Designing a minibinder against a Bacillaceae signal peptidase

The site on this target, an endoplasmic reticulum-type signal peptidase from Bacillaceae, mixes hydrophobic side chains with charged residues and polar loops. A binder has to cover the greasy surface while making up for the hydrogen bonds to water that polar groups lose on burial. All structures and binding effects described here are computed, and however plausible, none has been measured.

Target sequence: MEERSLPVSGIKYLLQKQGWVDLPSVGVSMYPLIQEGDICRFIPLGSEEVRKGEVVLFVSNQGQLIGHRYFDNFVENGVLYYVCKGDTNFSVDSPVKKSQLIGKLAYIKKEKFQLNSKDFIARLWGGIVLTFPSLPRGCKKYLDLRTRLRK

Starting minibinder, 69 residues: QSLFFLKFVLKSEKKLKNPKGKEYYARYYRHNKLVIALLYDSKGVPIFVAPGKSEKEVEAEIRKFIEKQ

Modelled complex:
């Protein structure tokens, strides 16, 4: 076995070639909207601008594939940077260039239903997180407390 | 701080054939109870990704995909 880690380049290729890729969510950074084990369908960005509040798929500066919410952008030395953050994270991610953005969330497959990123509830949550970033952190803190108390 | 990462490690690889005899290679990556398969054609080109909660479940999706090829 020549490579032990999931090849990010293969995911990029498939996303561009067939127009979508389904990936399982890991961790709690997008809790509660996206929970661990949910299957996220990502699609290419297309020609349209990424809208604030959308969940984007990008390759980090360390070469890792990350799905986080797009919050803001800025220009530095003529280069446009996108600022993303996991909903439950305190800190924003390192800013990323357009070339690092490879897709956006189209919908979330949960055990019994599917939540489209364009559904009112998903759009509403995105707007809430943009405005009140402490709310998803509070949800995670409650989840962590509940988990500890059950023991 | 919690971060969203895809931390999947290769656990197995299988050669598969569809009903027409075409060959495919599936690599199965795992992180805890989560599985991703990355499917390649005989030329080594990635052609499909299937997520799931077990290698058996994911392989069933892979076999459905190659049957239609």
């Amino acid at each position: 076995m020549e490579e032990r880690s999931l090849p990010v380049s293969g995911i990029k290729y498939l996303l561009q070639k067939q127009g979508w890729v389904d990936l399982p969510s890991v961790g709690v950074s997008m809790y509660p909207l996206i929970q661990e084990g949910d299957i996220c369908r990502f699609i290419p960005l297309g020609s349209e601008e990424v809208r604030k509040g959308e969940v984007v798929l990008f390759v980090s500066n360390q070469g890792q594939l990350i799905g986080h919410r797009y919050f803001d952008n800025f220009v530095e030395n003529g280069v446009l940077y996108y600022v993303c953050k996991g909903d439950t994270n305190f800190s924003v991610d390192s800013p990323v260039k357009k070339s690092q953005l490879i897709g956006k969330l189209a919908y979330i497959k949960k055990e019994k239903f599917q939540l489209n990123s364009k559904d009112f509830i998903a759009r509403l949550w995105g707007g809430i997180v943009l405005t009140f970033p402490s709310l998803p952190r509070g949800c995670k803190k409650y989840l962590d407390l509940r988990t500890r108390l059950r023991k | 701080q919690s971060l969203f990462f895809l931390k999947f490690v290769l656990k197995s690889e299988k050669k598969l054939k569809n009903p027409k005899g075409k060959e495919y290679y599936a690599r199965y990556y795992r992180h805890n109870k989560l599985v991703i398969a990355l499917l390649y054609d005989s030329k080594g080109v990635p052609i499909f990704v299937a997520p799931g909660k077990s290698e058996k479940e994911v392989e069933a999706e892979i076999r459905k995909f190659i049957e239609k090829q």

Target residues are always introduced as such, and all others belong to the binder. Each variant is made from the running best, initially the starting design, and its edits are carried forward only if it outperforms that design.

The first variant combines S2L, L10Y, R27K and L34F, and it underperforms the starting design in silico. Y10 keeps the backbone hydrogen bond to target R4, and F34 reaches beyond target G37 to target V26 and E36. L2 loses the serine's faint contact with target V28 and S29, while position 27 stays out of the interface. These small changes do not clearly explain the decline.

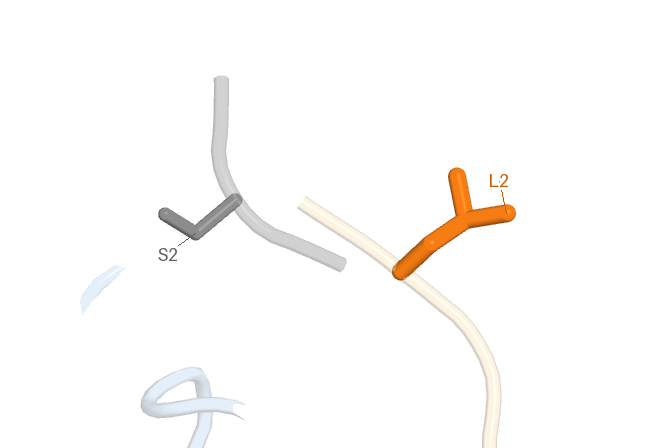
S2L, with the old binder laid onto the new pose and no target residue near enough to draw; close-ups show old side chains in gray, new ones in orange and target residues in blue. These views use one predicted model apiece and draw its polar contacts as dashes; the text goes by what most predictions agree on, which may be fewer bonds.

Y29I, L34Y, Y40V and V49Y together underperform by a wide margin in silico. The variant cannot be placed reliably on the target, so its contacts are unknown. Previously, Y29 lay against target S5, L6 and P7, and V49 against target L14 and V21. Removing a ring from the first patch or crowding one into the second could spoil the fit.

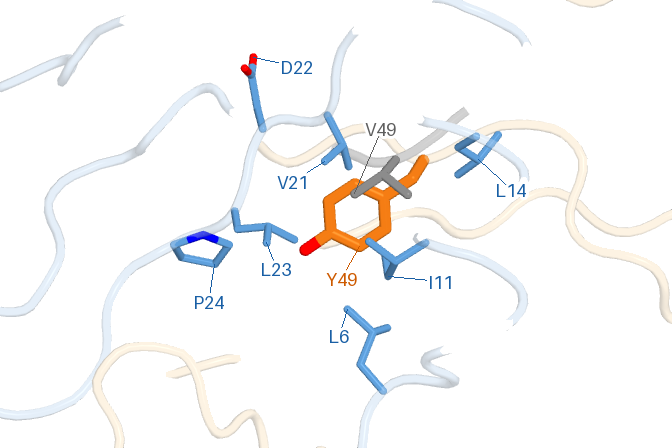
V49Y, with target L14, V21 and their neighbours.

F8E alone falls far below the running best in silico. The phenylalanine, in a binder loop, covers target P24 and V26 while its backbone bonds to target L6. Glutamate only grazes target R4, and nearby L10 loses its hold on that residue. A carboxylate probably suits the nonpolar patch poorly, and the ring may also help keep the adjoining backbone aligned.

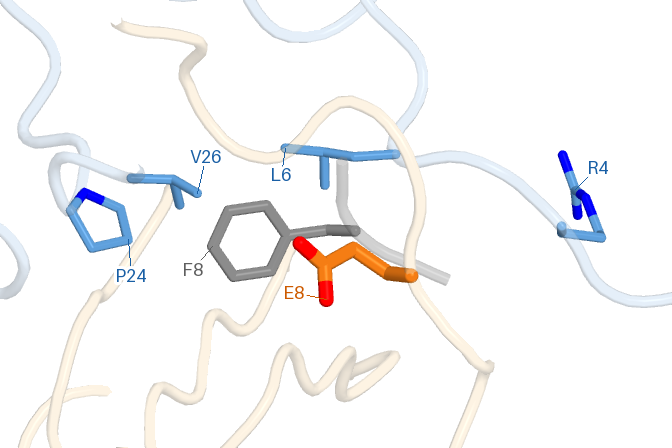
F8E, with target R4, L6, P24 and V26.

With L3S, F4Q, L6G and L38Y, the design outperforms the running best in silico, and all four edits are carried forward. Position 4 gives up the ring's contacts with target S25, I66 and G67 and gains a backbone hydrogen bond to target V26. The unedited F5 now settles against target S25, C40 and F42, while S3 and G6 make only light contact. On the third strand, Y38 keeps target P7 and adds target G10. Trimming the loop's bulky residues may let F5 seat itself, but no single edit can be credited.

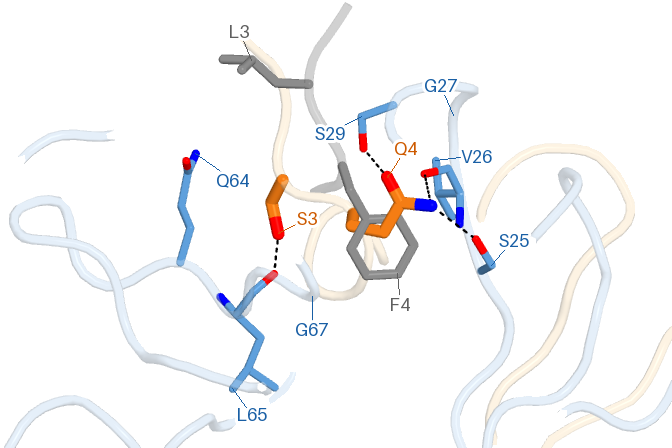
F4Q and L3S, with target residues including S25, V26, L65 and G67.

The single edit I36F underperforms in silico. Isoleucine on the third strand meets target L6 and P24, and the ring adds target P7. Elsewhere, R27 gains a salt bridge to target E3 and Y29 a hydrogen bond to target S5, but L10 loses its backbone bond to target R4 and V49 leaves target L14. The larger side chain may push neighbouring parts of the interface out of place.

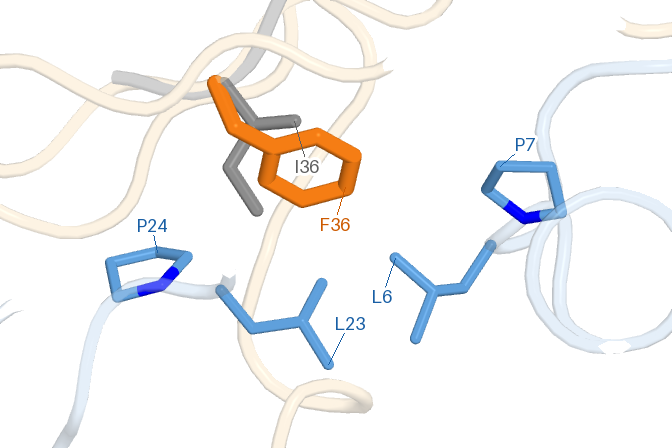
I36F, with target L6, P7, L23 and P24.

Combining K7H, L34Y, P46K and F48V gives a variant that underperforms heavily in silico. H7 bonds to target S5, Y34 spreads onto target P24 and V26, and the K46 backbone bonds to target K17. Against these gains, position 46 loses target L14, position 48 loses target W20, and V45 leaves target Y13. Poorer hydrophobic cover around this target helix may be responsible, as may the loss of the backbone bond between F5 and target L65.

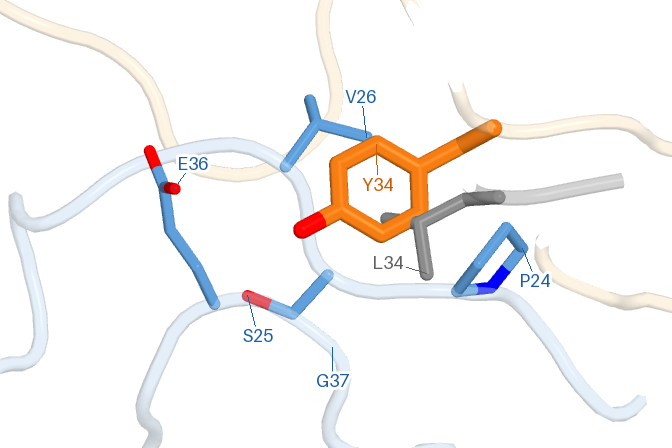
L34Y, with target P24, S25, V26, E36 and G37.

F5Y, R27K, Y29W and V49T bring a large drop in silico. F5 occupies a mostly hydrophobic pocket, where tyrosine retains target L23 and L57 but loses target C40 and F42 and the backbone bond to target L65. W29 trades target S5 for target R4, from which L10 detaches. T49 keeps the valine's partners, and K27 has no lasting contact. Hydroxyl groups in nonpolar surroundings at positions 5 and 49 are a plausible cost, though neither is tested alone.

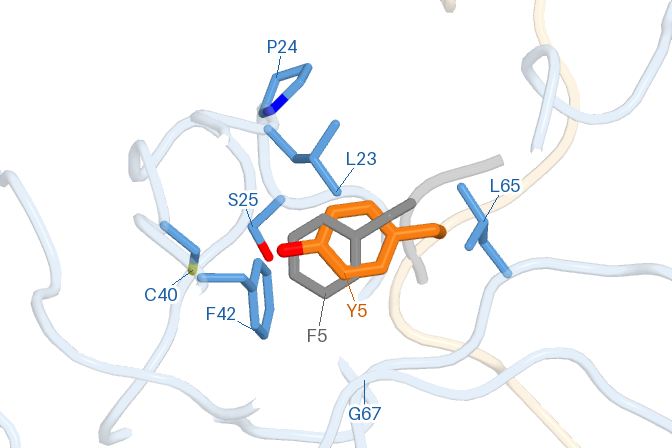
F5Y, with target residues including L23, C40, F42 and L65.

The variant carrying R27E, L34F, I36V and F48H performs about level with the running best in silico and is not kept. E27 forms a salt bridge with target R4, F34 again adds target V26 and E36, and V36 retains target L6 and P24. H48 only brushes target W20, while F5 loses its backbone bond and K53 its salt bridge to target E111. Gains and losses may cancel.

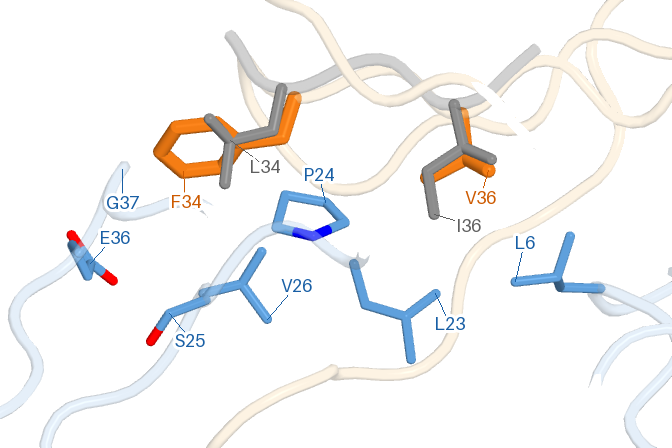
L34F and I36V, with target residues including L6, P24, V26 and G37.

S2N on its own outperforms in silico, making this variant the running best. The serine had no lasting contact, whereas asparagine rests against target H68 and hydrogen-bonds to target H68 and N89. Its neighbours engage too: Q1 pairs with the backbone of target V28, and S3 bonds to the backbone of target S29 and meets target M30. The amide, longer than serine and able to donate and accept hydrogen bonds, appears to anchor the binder's N-terminus.

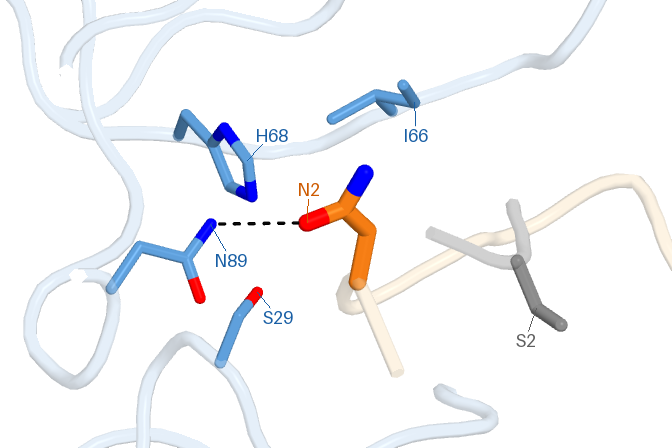
S2N, with the old binder laid onto the new pose, beside target S29, I66, H68 and N89.

Together, S3I, F8H, L10K and K53T underperform severely in silico. I3 gains nonpolar contacts but has no hydroxyl, and much of the serine's hydrogen bonding to target S29, M30 and G67 disappears. H8 pairs with the backbone of target E3 instead of target L6, K10 lets go of target R4, and T53 loses the salt bridge. The whole binder shifts, probably because several anchors change at once.

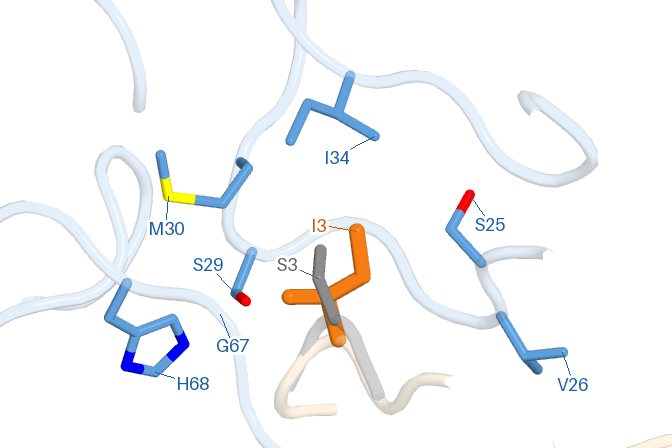
S3I, with target residues including S29, M30, I34 and G67.

N2E, K7L, L10F and Y38H leave the design far behind the running best in silico. E2 loses the bonds to target H68 and N89, and Q1 loses its backbone pairing with target V28 and S29. The other edits keep or add contact: L7 with target V26, F10 with target R4, and H38 with target L6, P7 and I11, though no longer target G10. The loosened N-terminus is a likely contributor.

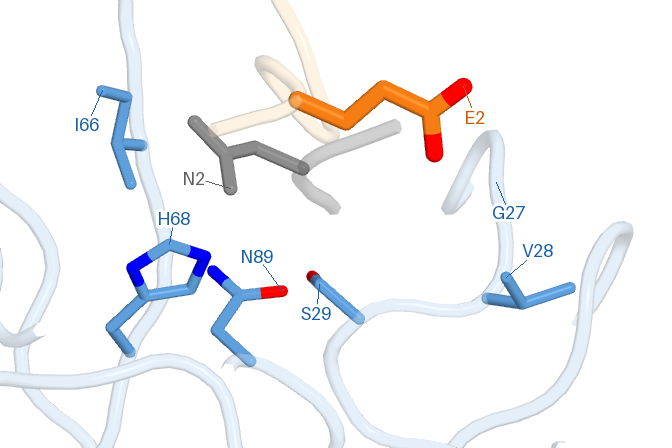
N2E, with target residues including V28, S29, H68 and N89.

Q4D makes no appreciable difference in silico, so glutamine stays. The backbone hydrogen bond to target V26 survives, while the residue's other contact moves from target Q64 to target I66. Between these two polar residues, the shared backbone bond seems to matter more than side-chain length or charge.

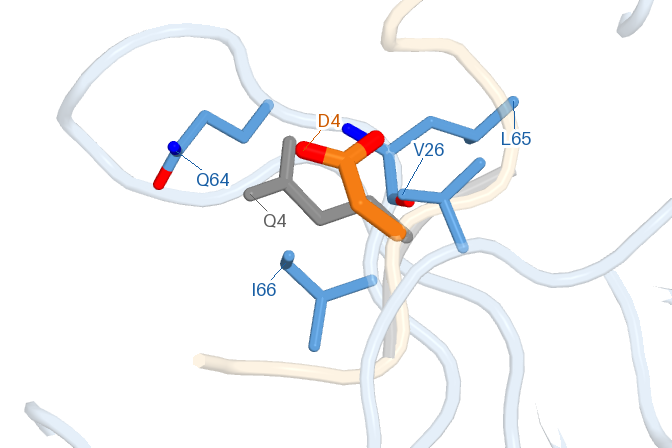
Q4D, with target V26, Q64, L65 and I66.

A variant with Q1D, K11N, Y29W and F48L greatly underperforms in silico. D1 loses the backbone pairing with target V28 and S29, and the bonds from N2 to target H68 and from S3 to the target S29 backbone go too. L48 no longer reaches target W20. Since W29 keeps the tyrosine's partners and position 11 stays clear of the target, the contacts point toward positions 1 and 48 without proving either responsible.

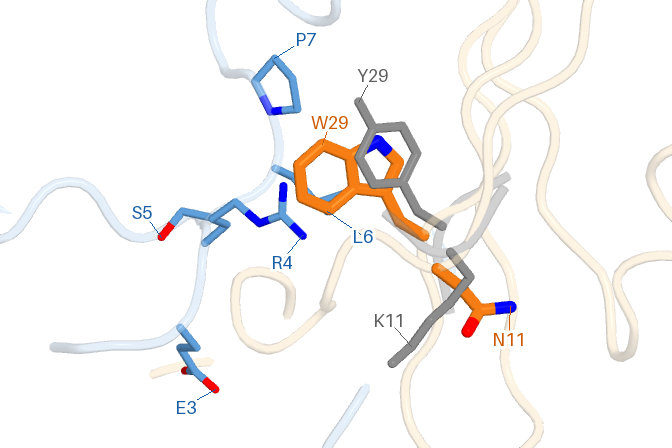
Y29W and K11N, with target E3 through P7.

S3D, Q4Y, F5W and V49L underperform as a set in silico. W5 stays in the pocket but loses target C40 and exchanges its bond to target L65 for one to target P24. D3 bonds to the backbone of target V28 and S29 but leaves target M30 and G67, and Q1 and N2 both lose hydrogen bonds. Y4 lacks the bond to target V26, while L49 swaps target L14 for target I11 and L23. The larger residues may distort a closely fitted loop.

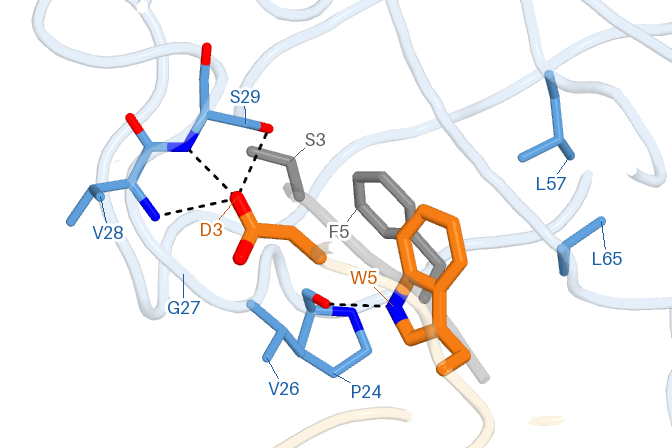
F5W and S3D, with target residues including P24, S29, L57 and L65.

With R30K, performance in silico is essentially unchanged, and the edit is not kept. Neither residue at this second-strand position makes lasting contact with the target, and both are positively charged, which fits the neutral result.

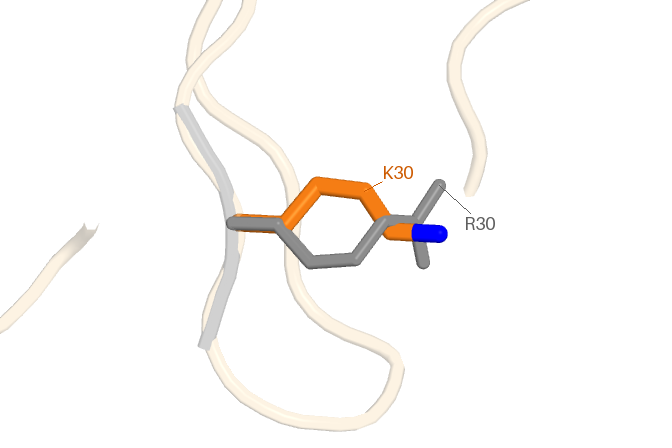
R30K, with no target residue near enough to draw.

Q4K, V9L, Y29W and F48Y underperform sharply in silico. K4 touches target I66 but loses the backbone bond to target V26, while Q1 unpairs from target V28 and S29 and N2 loses its bond to target H68. L9 remains peripheral, W29 adds target R4, and Y48 only skims target W20. Disruption of the N-terminus again offers an explanation, although the edits cannot be separated.

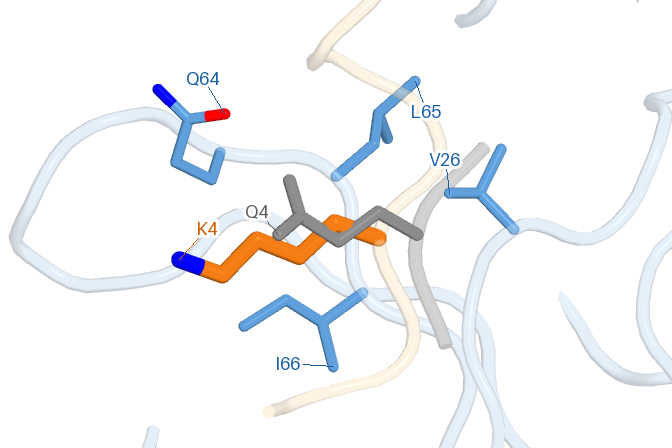
Q4K, with target V26, Q64, L65 and I66.

The best design overall carries S2N, L3S, F4Q, L6G and L38Y. It far outperforms the starting design in silico, and its interface is predicted with confidence.

Final sequence: QNSQFGKFVLKSEKKLKNPKGKEYYARYYRHNKLVIAYLYDSKGVPIFVAPGKSEKEVEAEIRKFIEKQ

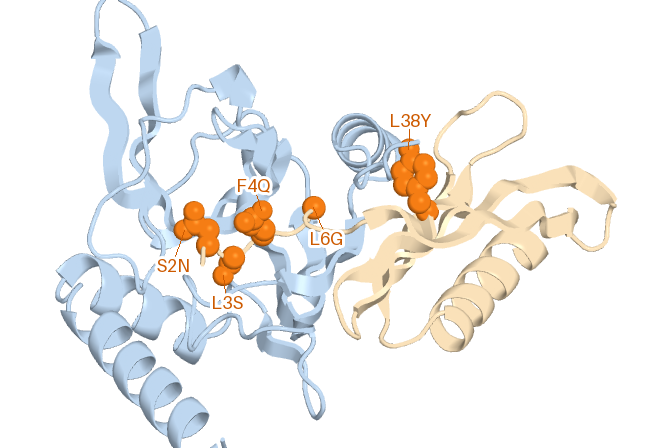
The final complex, with the target in pale blue, the binder in pale orange and side chains that differ from the start as orange spheres.

The predictions favor a polar N-terminus followed by hydrophobic anchors. Q1 and Q4 bond to the target through their backbones, asparagine at position 2 reaches target H68 and N89, and a small serine at position 3 fits against target S29 and M30. Position 4 accepts glutamine or aspartate. Phenylalanine is favored at position 5, in the pocket lined by target L23, C40, F42 and L57, and at position 8, over target P24 and V26.

Across the rest of the binder, the favored design pairs L10 with target R4, sets Y29 and Y38 against target P7, and keeps compact aliphatic residues at positions 36 and 49. V45, P46, F48 and P51 extend the hydrophobic cover, and K53 meets target E111. The clearest things to avoid are a negative charge at position 8 and a bulky ring at position 36, each tested alone. With less certainty, because the edits came in groups, the predictions also disfavor acidic residues at positions 1 to 3, larger rings at positions 5 and 29, and replacing V49.